# Minibinder design against a Corynebacterium class I SAM-dependent methyltransferase

Target, a class I SAM-dependent methyltransferase from Corynebacterium (possibly a single domain): MYKLVPKSLTLEARKKAQQHIEAYLRNEPRPRLHLGVGPIILPGWINSDVSPLHRDIITIDATEPLPFPENSLEAVFCEHLIEHLPFTAGQTMIAEVFRVLRPGSIFRLSTPDLQRLRELLVNDRDEVPEKYVRVINSTFGEDLCGRDPAFTLNSSFCDYGHIFLYTREVLQRAFETEGFNSLSWTMPFVSEHELLTGLEDHGRLLGDERLNSFECMVLEGSKPSKG

Starting binder: GPPTEADAAAFVRDLARAGGPSRRVLRAMLSNADDVDDPDETADGIVDHYEVEADTDASPAENRERVRQLLALVLRLLKRSRAMRRRVREALR

The predicted pose of the binder on its target:
């Protein structure tokens, strides 16, 4: 009978993490935070996850206050994390990201687009959506699922630990409500901001980047400049 | 001896039943298994972040090493075994 208990709750571990963050902020002119990283490490970023899969990942629970001073970060990147949170916890995360970002700085977030997934519920699909259905459905066993998008949608809602799937409208309102402006809908790997180009890795999991570009939406929002 | 697939299955059940952080680690492994290039390094990273509690007569060091081995084996099986992926999904439901 084995159980895992996080060290991150100990006083010693919290002091170590705080010292690491303070040193990073002191020495890095463009401090950057990567939330919910899985095993993916971005060099030069603070890489964080609630369930770290690598020694160099700092334990951060995105549903709690972030361990950074207000106005301390130049960028925050979050790939396929917010859909794993209850809606209200997602809003808390967006609010905390707003707080820790420097004025004029950017939050970049990618997450499945519920509207794109809903569009799979048709009889005649174009090549990429059809391939997406087949790839996702293959996880259920070949003979049970076929090409029926019901299995595709149920996987999106019920597997992977997804709790709340966003539409573009809901995500945009969430950013605006927490104070972000200059919202920009973009594509994986593409950004007008140098720090935010080439970051996504989700398409590798799907085996075809077109599938990632189909299923996900990418939103960048700016914290307003002081004037 | 080295852990078997049956040992890995029992370990998956232990983590799912323990709930909380243990269950979250299991889900993180399932969600990210295809991105894990080195299961032994990942297992090392996980045990660096957690204390291992065990209801055994073994020492804490022995229990930690056993859990590291089990984590590595589960990660390897998740990459190559539909049966293991299905087992973890069912345990997490």

All structures and binding effects described here were computed, not measured.

## Step 1: Gly45→Glu

Gly45, in the binder's third helix, only grazed target His54 and Arg55. With glutamate there, predicted binding was much weaker, and the starting design remained the template, the best design so far. Glu45 formed a salt bridge with target Arg55, but binder Thr42 lost contact with target Leu53. The added bulk may have kept the helix from sitting close.

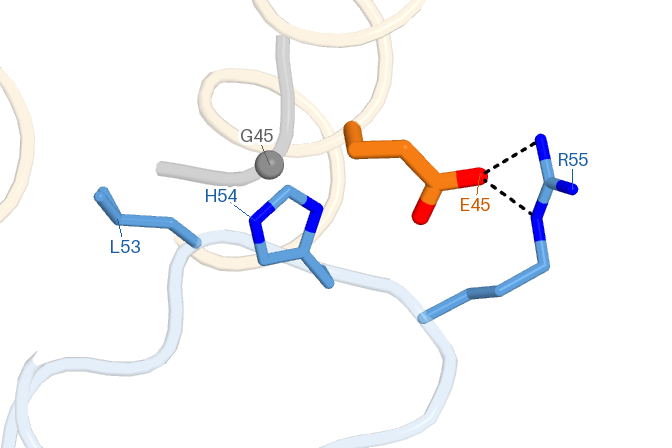
Gly45→Glu near target Leu53, His54 and Arg55, with the old side chain gray, the new one orange and target residues blue. These views use one predicted model apiece and draw its polar contacts as dashes; only those that persist from model to model count as bonds in the text.

## Step 2: Ala28→Gln and Asn32→Ile

In the binder's second helix, Ala28 brushed target Ser51 and Leu53, while Asn32 packed against Pro39 and Leu53. Predicted affinity fell, and both replacements were dropped. Gln28 hydrogen-bonded to target Asp49 and rested on Leu53, and Ile32 kept the asparagine's partners. Binder Thr42 again lost target Leu53, which suggests crowding, though neither replacement was tested alone.

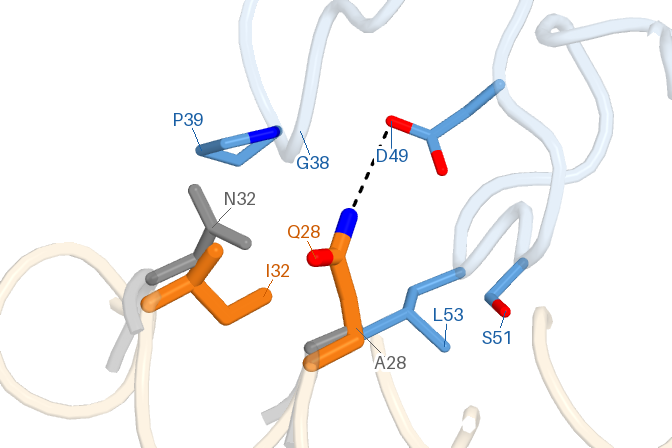
Ala28→Gln and Asn32→Ile with target Pro39, Asp49, Ser51 and Leu53.

## Step 3: Glu5→Pro

Glu5, early in the binder's first helix, had no lasting contact with the target. The variant was predicted to bind better and became the template. Pro5 made no steady contact either, but binder Asp35 gained a backbone hydrogen bond to target Arg204, and binder Glu41 reached target His54. Proline often suits a helix's first turn, so the benefit may have been indirect.

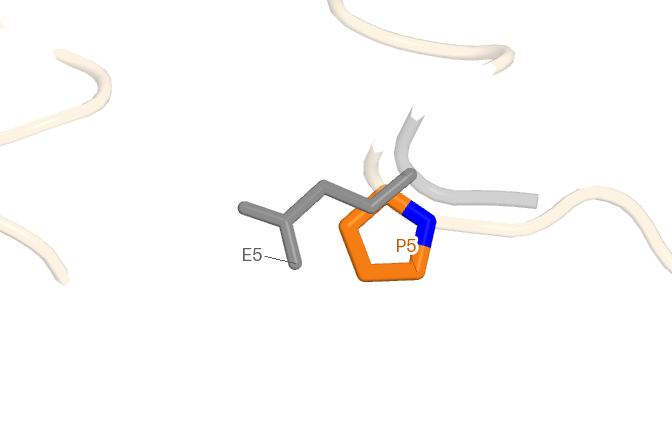
Glu5→Pro, with no target residue close enough to be drawn.

## Step 4: Pro21→Glu

Pro21, at the start of the binder's second helix, lay against target Pro6. The predicted effect was negative, so proline stayed. Glu21 still touched that residue, but a flexible, charged side chain probably matched its nonpolar ring less well.

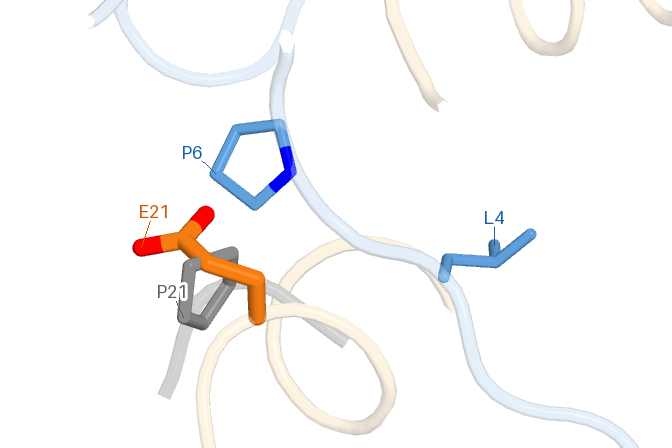
Pro21→Glu beside target Leu4 and Pro6.

## Step 5: Ala28→Ser, Thr42→Val and Leu73→Ala

Binder Ala28 and Thr42 both rested on target Leu53, while Leu73, in the fourth helix, had no steady target contact. This variant was expected to be a weaker binder and was set aside. Val42 held on to target Leu53, Ser28 only skimmed it, and Ala73 made no lasting contact. Binder Asp35 also lost its salt bridge and hydrogen bond to target Arg204. These losses may have mattered, but no single replacement could be blamed.

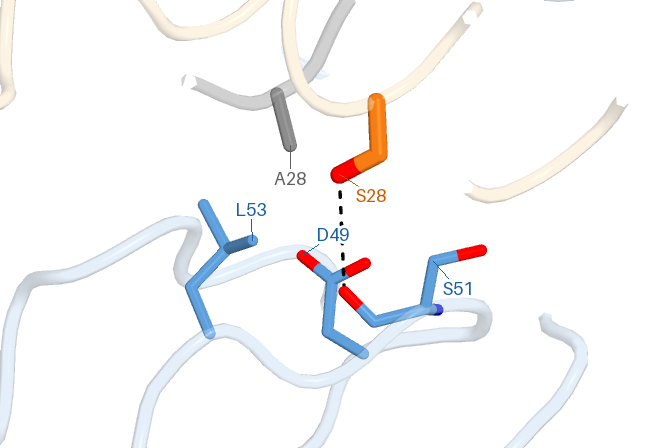
Ala28→Ser near target Asp49, Ser51 and Leu53.

## Step 6: Phe11→Leu, Asp34→Gly and Asp35→Leu

Phe11, in the binder's first helix, packed against target Tyr2. In the second helix, Asp34 grazed target Arg204 and Leu205. Asp35 touched target Pro39 and Leu205 and formed a salt bridge with Arg204, but lay near the like-charged Asp201.

Predicted affinity rose, and all three replacements entered the template. Leu11 and Gly34 kept their predecessors' partners. Leu35 nestled against target Pro39, Ile40, Arg204 and Leu205, retaining a backbone hydrogen bond to Arg204. Nonpolar packing and relief from charge repulsion plausibly outweighed the lost salt bridge, although the other replacements may have contributed.

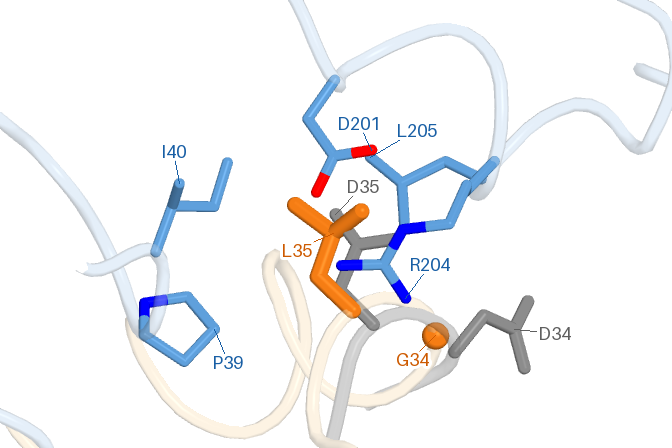
Asp34→Gly and Asp35→Leu with target Pro39, Ile40, Asp201, Arg204 and Leu205.

## Step 7: Glu51→Pro

Glu51, in the binder's strand, shared a backbone hydrogen bond with target Val5 and touched Lys7. The variant was predicted to bind far worse and was discarded. Pro51 kept a backbone bond to Val5 but left Lys7, while binder Asp14 and Leu15 lost their hold on target Met1, Tyr2 and Leu4. Proline's rigid ring and missing amide hydrogen likely disturbed the strand pairing.

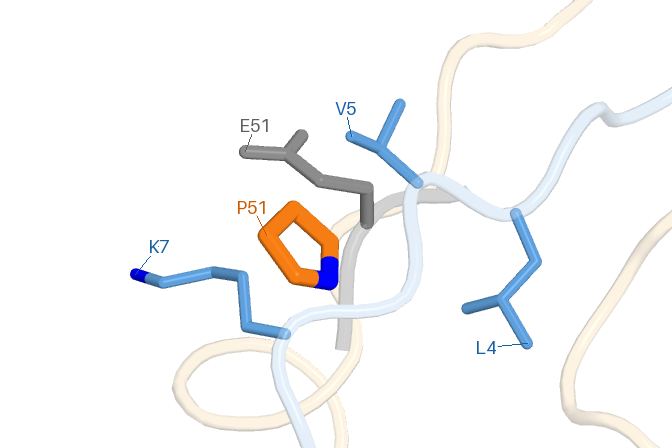
Glu51→Pro opposite target Leu4, Val5 and Lys7.

## Step 8: Asp14→Met

Asp14, in the binder's first helix, touched target Met1 and Tyr2 and hydrogen-bonded to the Tyr2 backbone. Predicted binding was essentially unchanged, and the template kept aspartate. Met14 touched both residues without the hydrogen bond, so that bond appeared dispensable, perhaps offset by nonpolar contact.

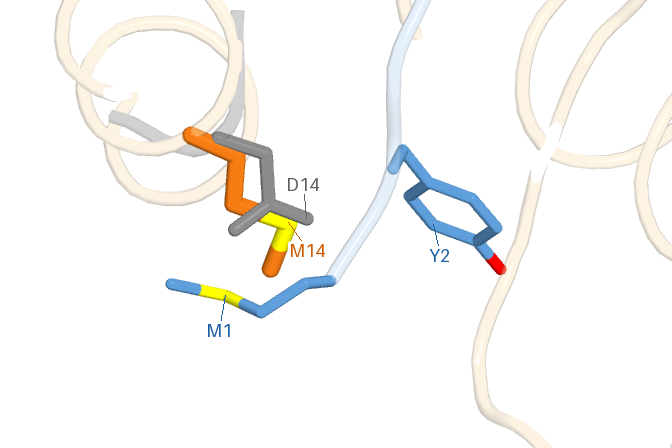
Asp14→Met beside target Met1 and Tyr2.

## Step 9: Glu53→Pro

Glu53, in the binder's strand, paired its backbone with target Lys3 and leaned on Val5. Predicted affinity fell sharply, and the template stood. Pro53 touched both residues but lost the backbone hydrogen bond, and binder Ala54 and Asp55 stopped packing against target Tyr2 and Met1. Proline cannot donate a backbone hydrogen bond, so this end of the pairing probably frayed.

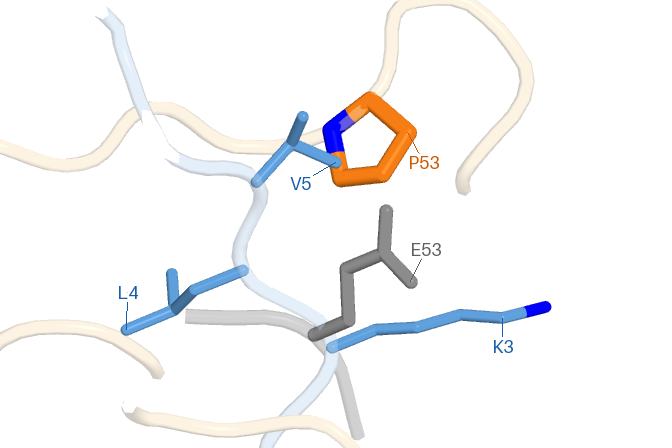
Glu53→Pro with target Lys3, Leu4 and Val5, the old binder laid onto the new pose.

## Step 10: Leu35→Asp and His49→Asn

Binder Leu35 sat among target Pro39, Ile40, Arg204 and Leu205. His49, ending the binder's third helix, touched target Pro52 and hydrogen-bonded to the backbones of Lys7, His54 and Ile57. The predicted effect was strongly negative, and neither replacement was kept. Asp35 no longer packed against target Arg204 or Leu205, and Asn49 lost the bond to Ile57. Reduced nonpolar contact, asparagine's shorter reach or both could have been responsible.

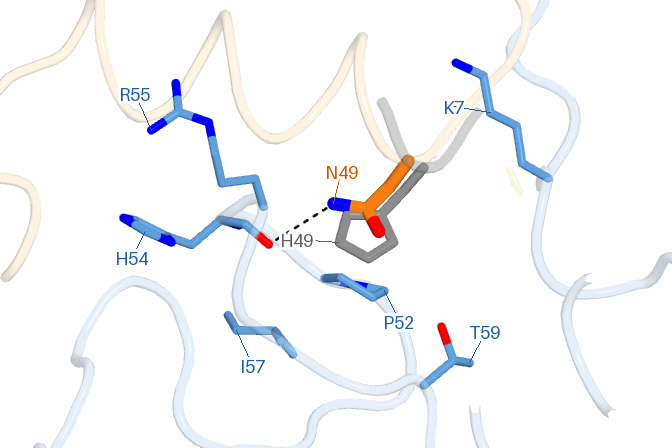
His49→Asn among target Lys7, Pro52, His54 and Ile57.

## Step 11: Arg24→Tyr, Asp48→Leu and Tyr50→Glu

Arg24, in the binder's second helix, brushed target Ser51, and the backbone of Asp48, in the third, bonded to target Lys7. Tyr50, in the binder's strand, covered target Leu4, Val5 and Pro6. Predicted binding was far weaker, leaving the template as it was. No reliable pose emerged, so new contacts could not be assigned. Swapping an aromatic ring for a charge against nonpolar residues was one plausible cause.

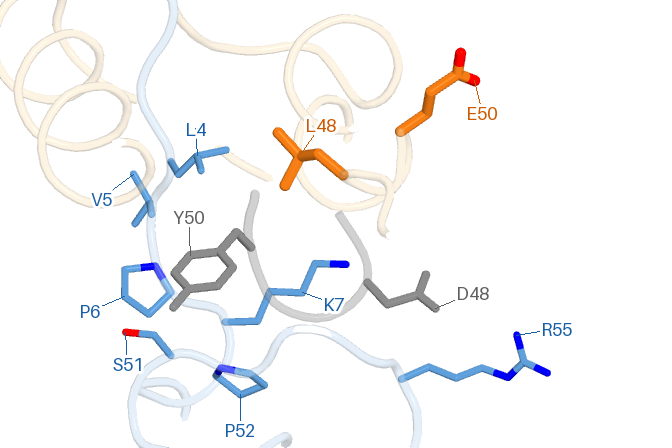
Asp48→Leu and Tyr50→Glu laid onto the earlier design's pose, near target Leu4, Val5, Pro6 and Lys7.

## Step 12: Thr42→Gln and Tyr50→Trp

Binder Thr42 touched target Leu53, and binder Tyr50 lay across target Leu4, Val5 and Pro6. The variant was expected to be a much weaker binder and was not retained. Its placement on the target was also uncertain. Position 50 may need tyrosine's particular size and shape, but both of its replacements came with other changes.

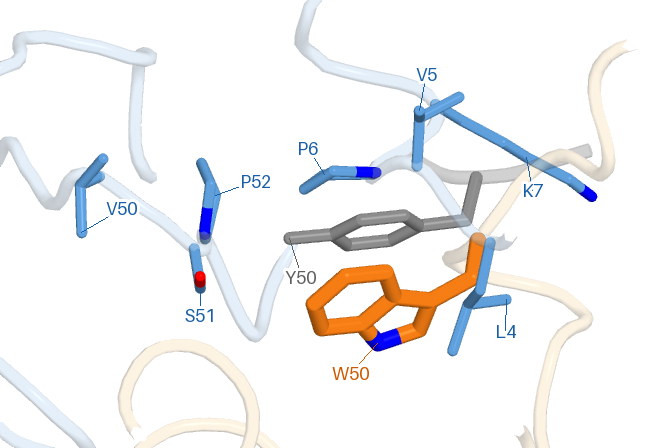
Tyr50→Trp near target Leu4, Val5, Pro6 and Pro52.

## Step 13: Leu30→Tyr and Ser31→Asn

In the binder's second helix, Leu30 had no steady target contact, and Ser31 only skimmed target Tyr160 and Leu205. Predicted binding was stronger, and the pair joined the template. Both new residues packed against target Tyr160, and Asn31 hydrogen-bonded to its backbone. Together they probably made better use of this aromatic residue, though their separate shares were unknown.

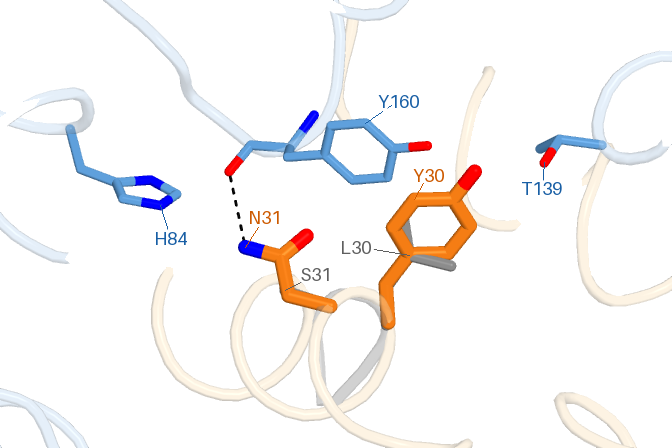
Leu30→Tyr and Ser31→Asn with target His84, Thr139 and Tyr160.

## Step 14: Leu11→Tyr

Binder Leu11 rested against target Tyr2. With tyrosine in its place, the design was predicted to bind worse, so leucine remained. Tyr11 still met target Tyr2, as did binder Arg66 and Leu70, but binder Asp14, Ala18 and Asp55 lost interactions with the target's first three residues. The larger, hydroxyl-bearing ring may have nudged that segment out of place.

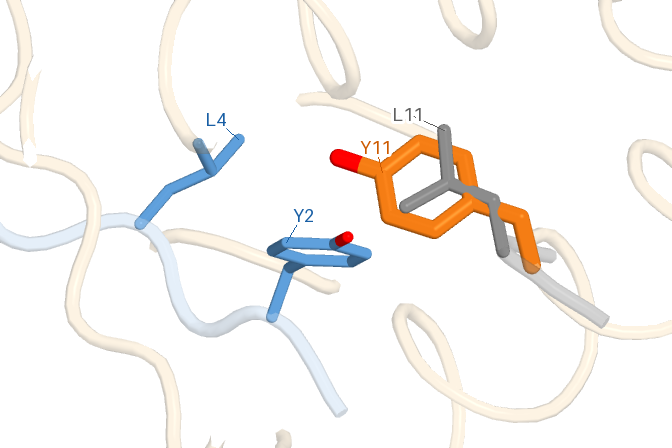
Leu11→Tyr beside target Tyr2 and Leu4.

## Step 15: Glu53→Asp

Binder Glu53 held its backbone hydrogen bond to target Lys3 and its contact with Val5. Predicted affinity stayed about level, and the template was unchanged. Asp53 preserved the bond and packed against Lys3 instead. Alongside the proline result, this suggested that the backbone mattered more here than side-chain length.

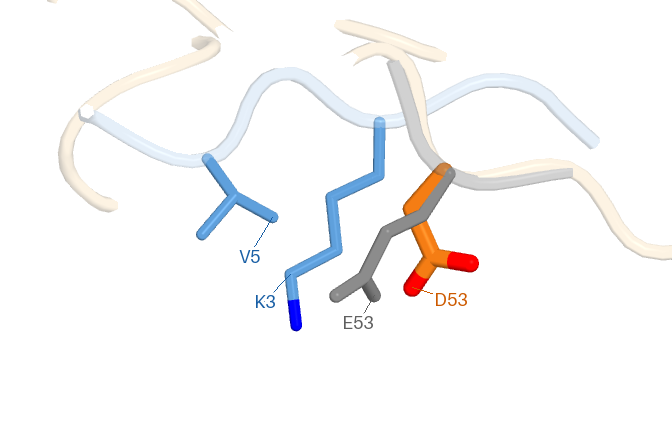
Glu53→Asp opposite target Lys3 and Val5.

## Step 16: Arg24→Ile, Val67→Trp and Arg89→Val

Binder Arg24 grazed target Val50 and Ser51, and Val67, in the fourth helix, touched target Tyr2. Arg89, in the fifth helix, lay against target Phe140 and formed a salt bridge with Asp159. Predicted affinity fell steeply, and none was carried forward. Ile24 hardly met the target, and Val89 lost the arginine's contacts. Trp67 spread over target Tyr2, Lys3 and Leu4, while binder Asn63 lost Tyr2. Crowding or the missing salt bridge could each explain the drop.

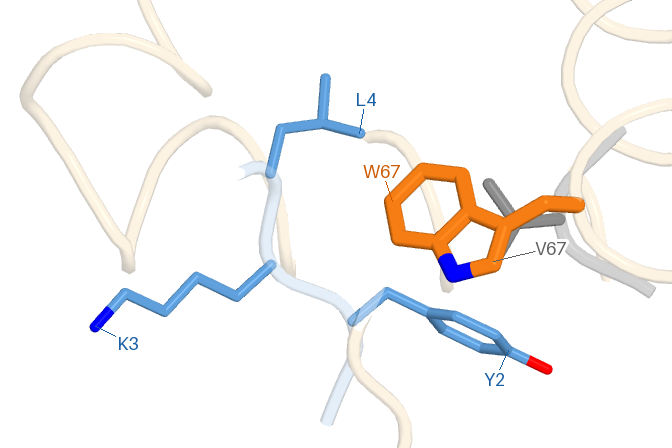
Val67→Trp against target Tyr2, Lys3 and Leu4.

## The final design

The best design came from step 13 and carried Glu5→Pro, Phe11→Leu, Leu30→Tyr, Ser31→Asn, Asp34→Gly and Asp35→Leu. It was predicted to bind far better than the starting design, with a confidently modelled interface.

Final binder: GPPTPADAAALVRDLARAGGPSRRVLRAMYNNAGLVDDPDETADGIVDHYEVEADTDASPAENRERVRQLLALVLRLLKRSRAMRRRVREALR

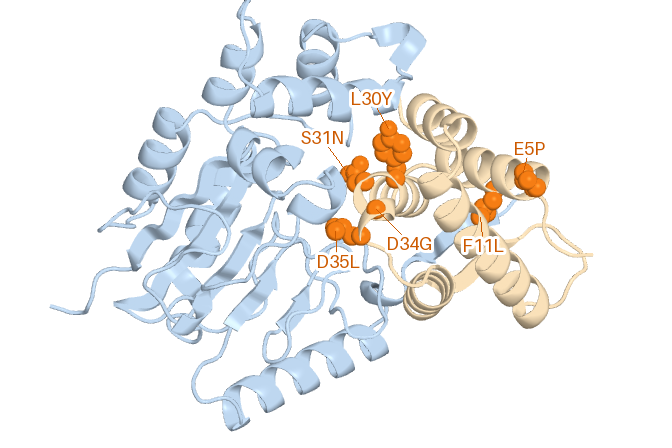
The final complex, with the target pale blue, the binder pale orange and side chains that differ from the start as orange spheres.

## What the target wants from a binder

The predictions favored backbone pairing with the target's N-terminal strand, joining binder His49, Glu51 and Glu53 to target Lys7, Val5 and Lys3. Position 53 accepted either acidic residue. Around this pairing, the best design placed Leu11 and Val67 against target Tyr2, Tyr50 over Leu4 to Pro6, and Pro21 against Pro6. Binder position 14 tolerated aspartate or methionine.

Elsewhere, the favored side chains were nonpolar Leu35 against target Pro39, Ile40 and Leu205, aromatic Tyr30 and hydrogen-bonding Asn31 at target Tyr160, and positive Arg89 by target Asp159. His49 reached the target's Ile57 backbone, and small residues at binder positions 28, 42 and 45 suited the loop around target Leu53. Many of these preferences rested on combined replacements and remained tentative.

The predictions favored proline at binder position 5 but argued against it at strand positions 51 and 53. They also disfavored glutamate at 21 or 45 and tyrosine at 11, and new salt bridges or hydrogen bonds did not pay off when nearby packing was lost.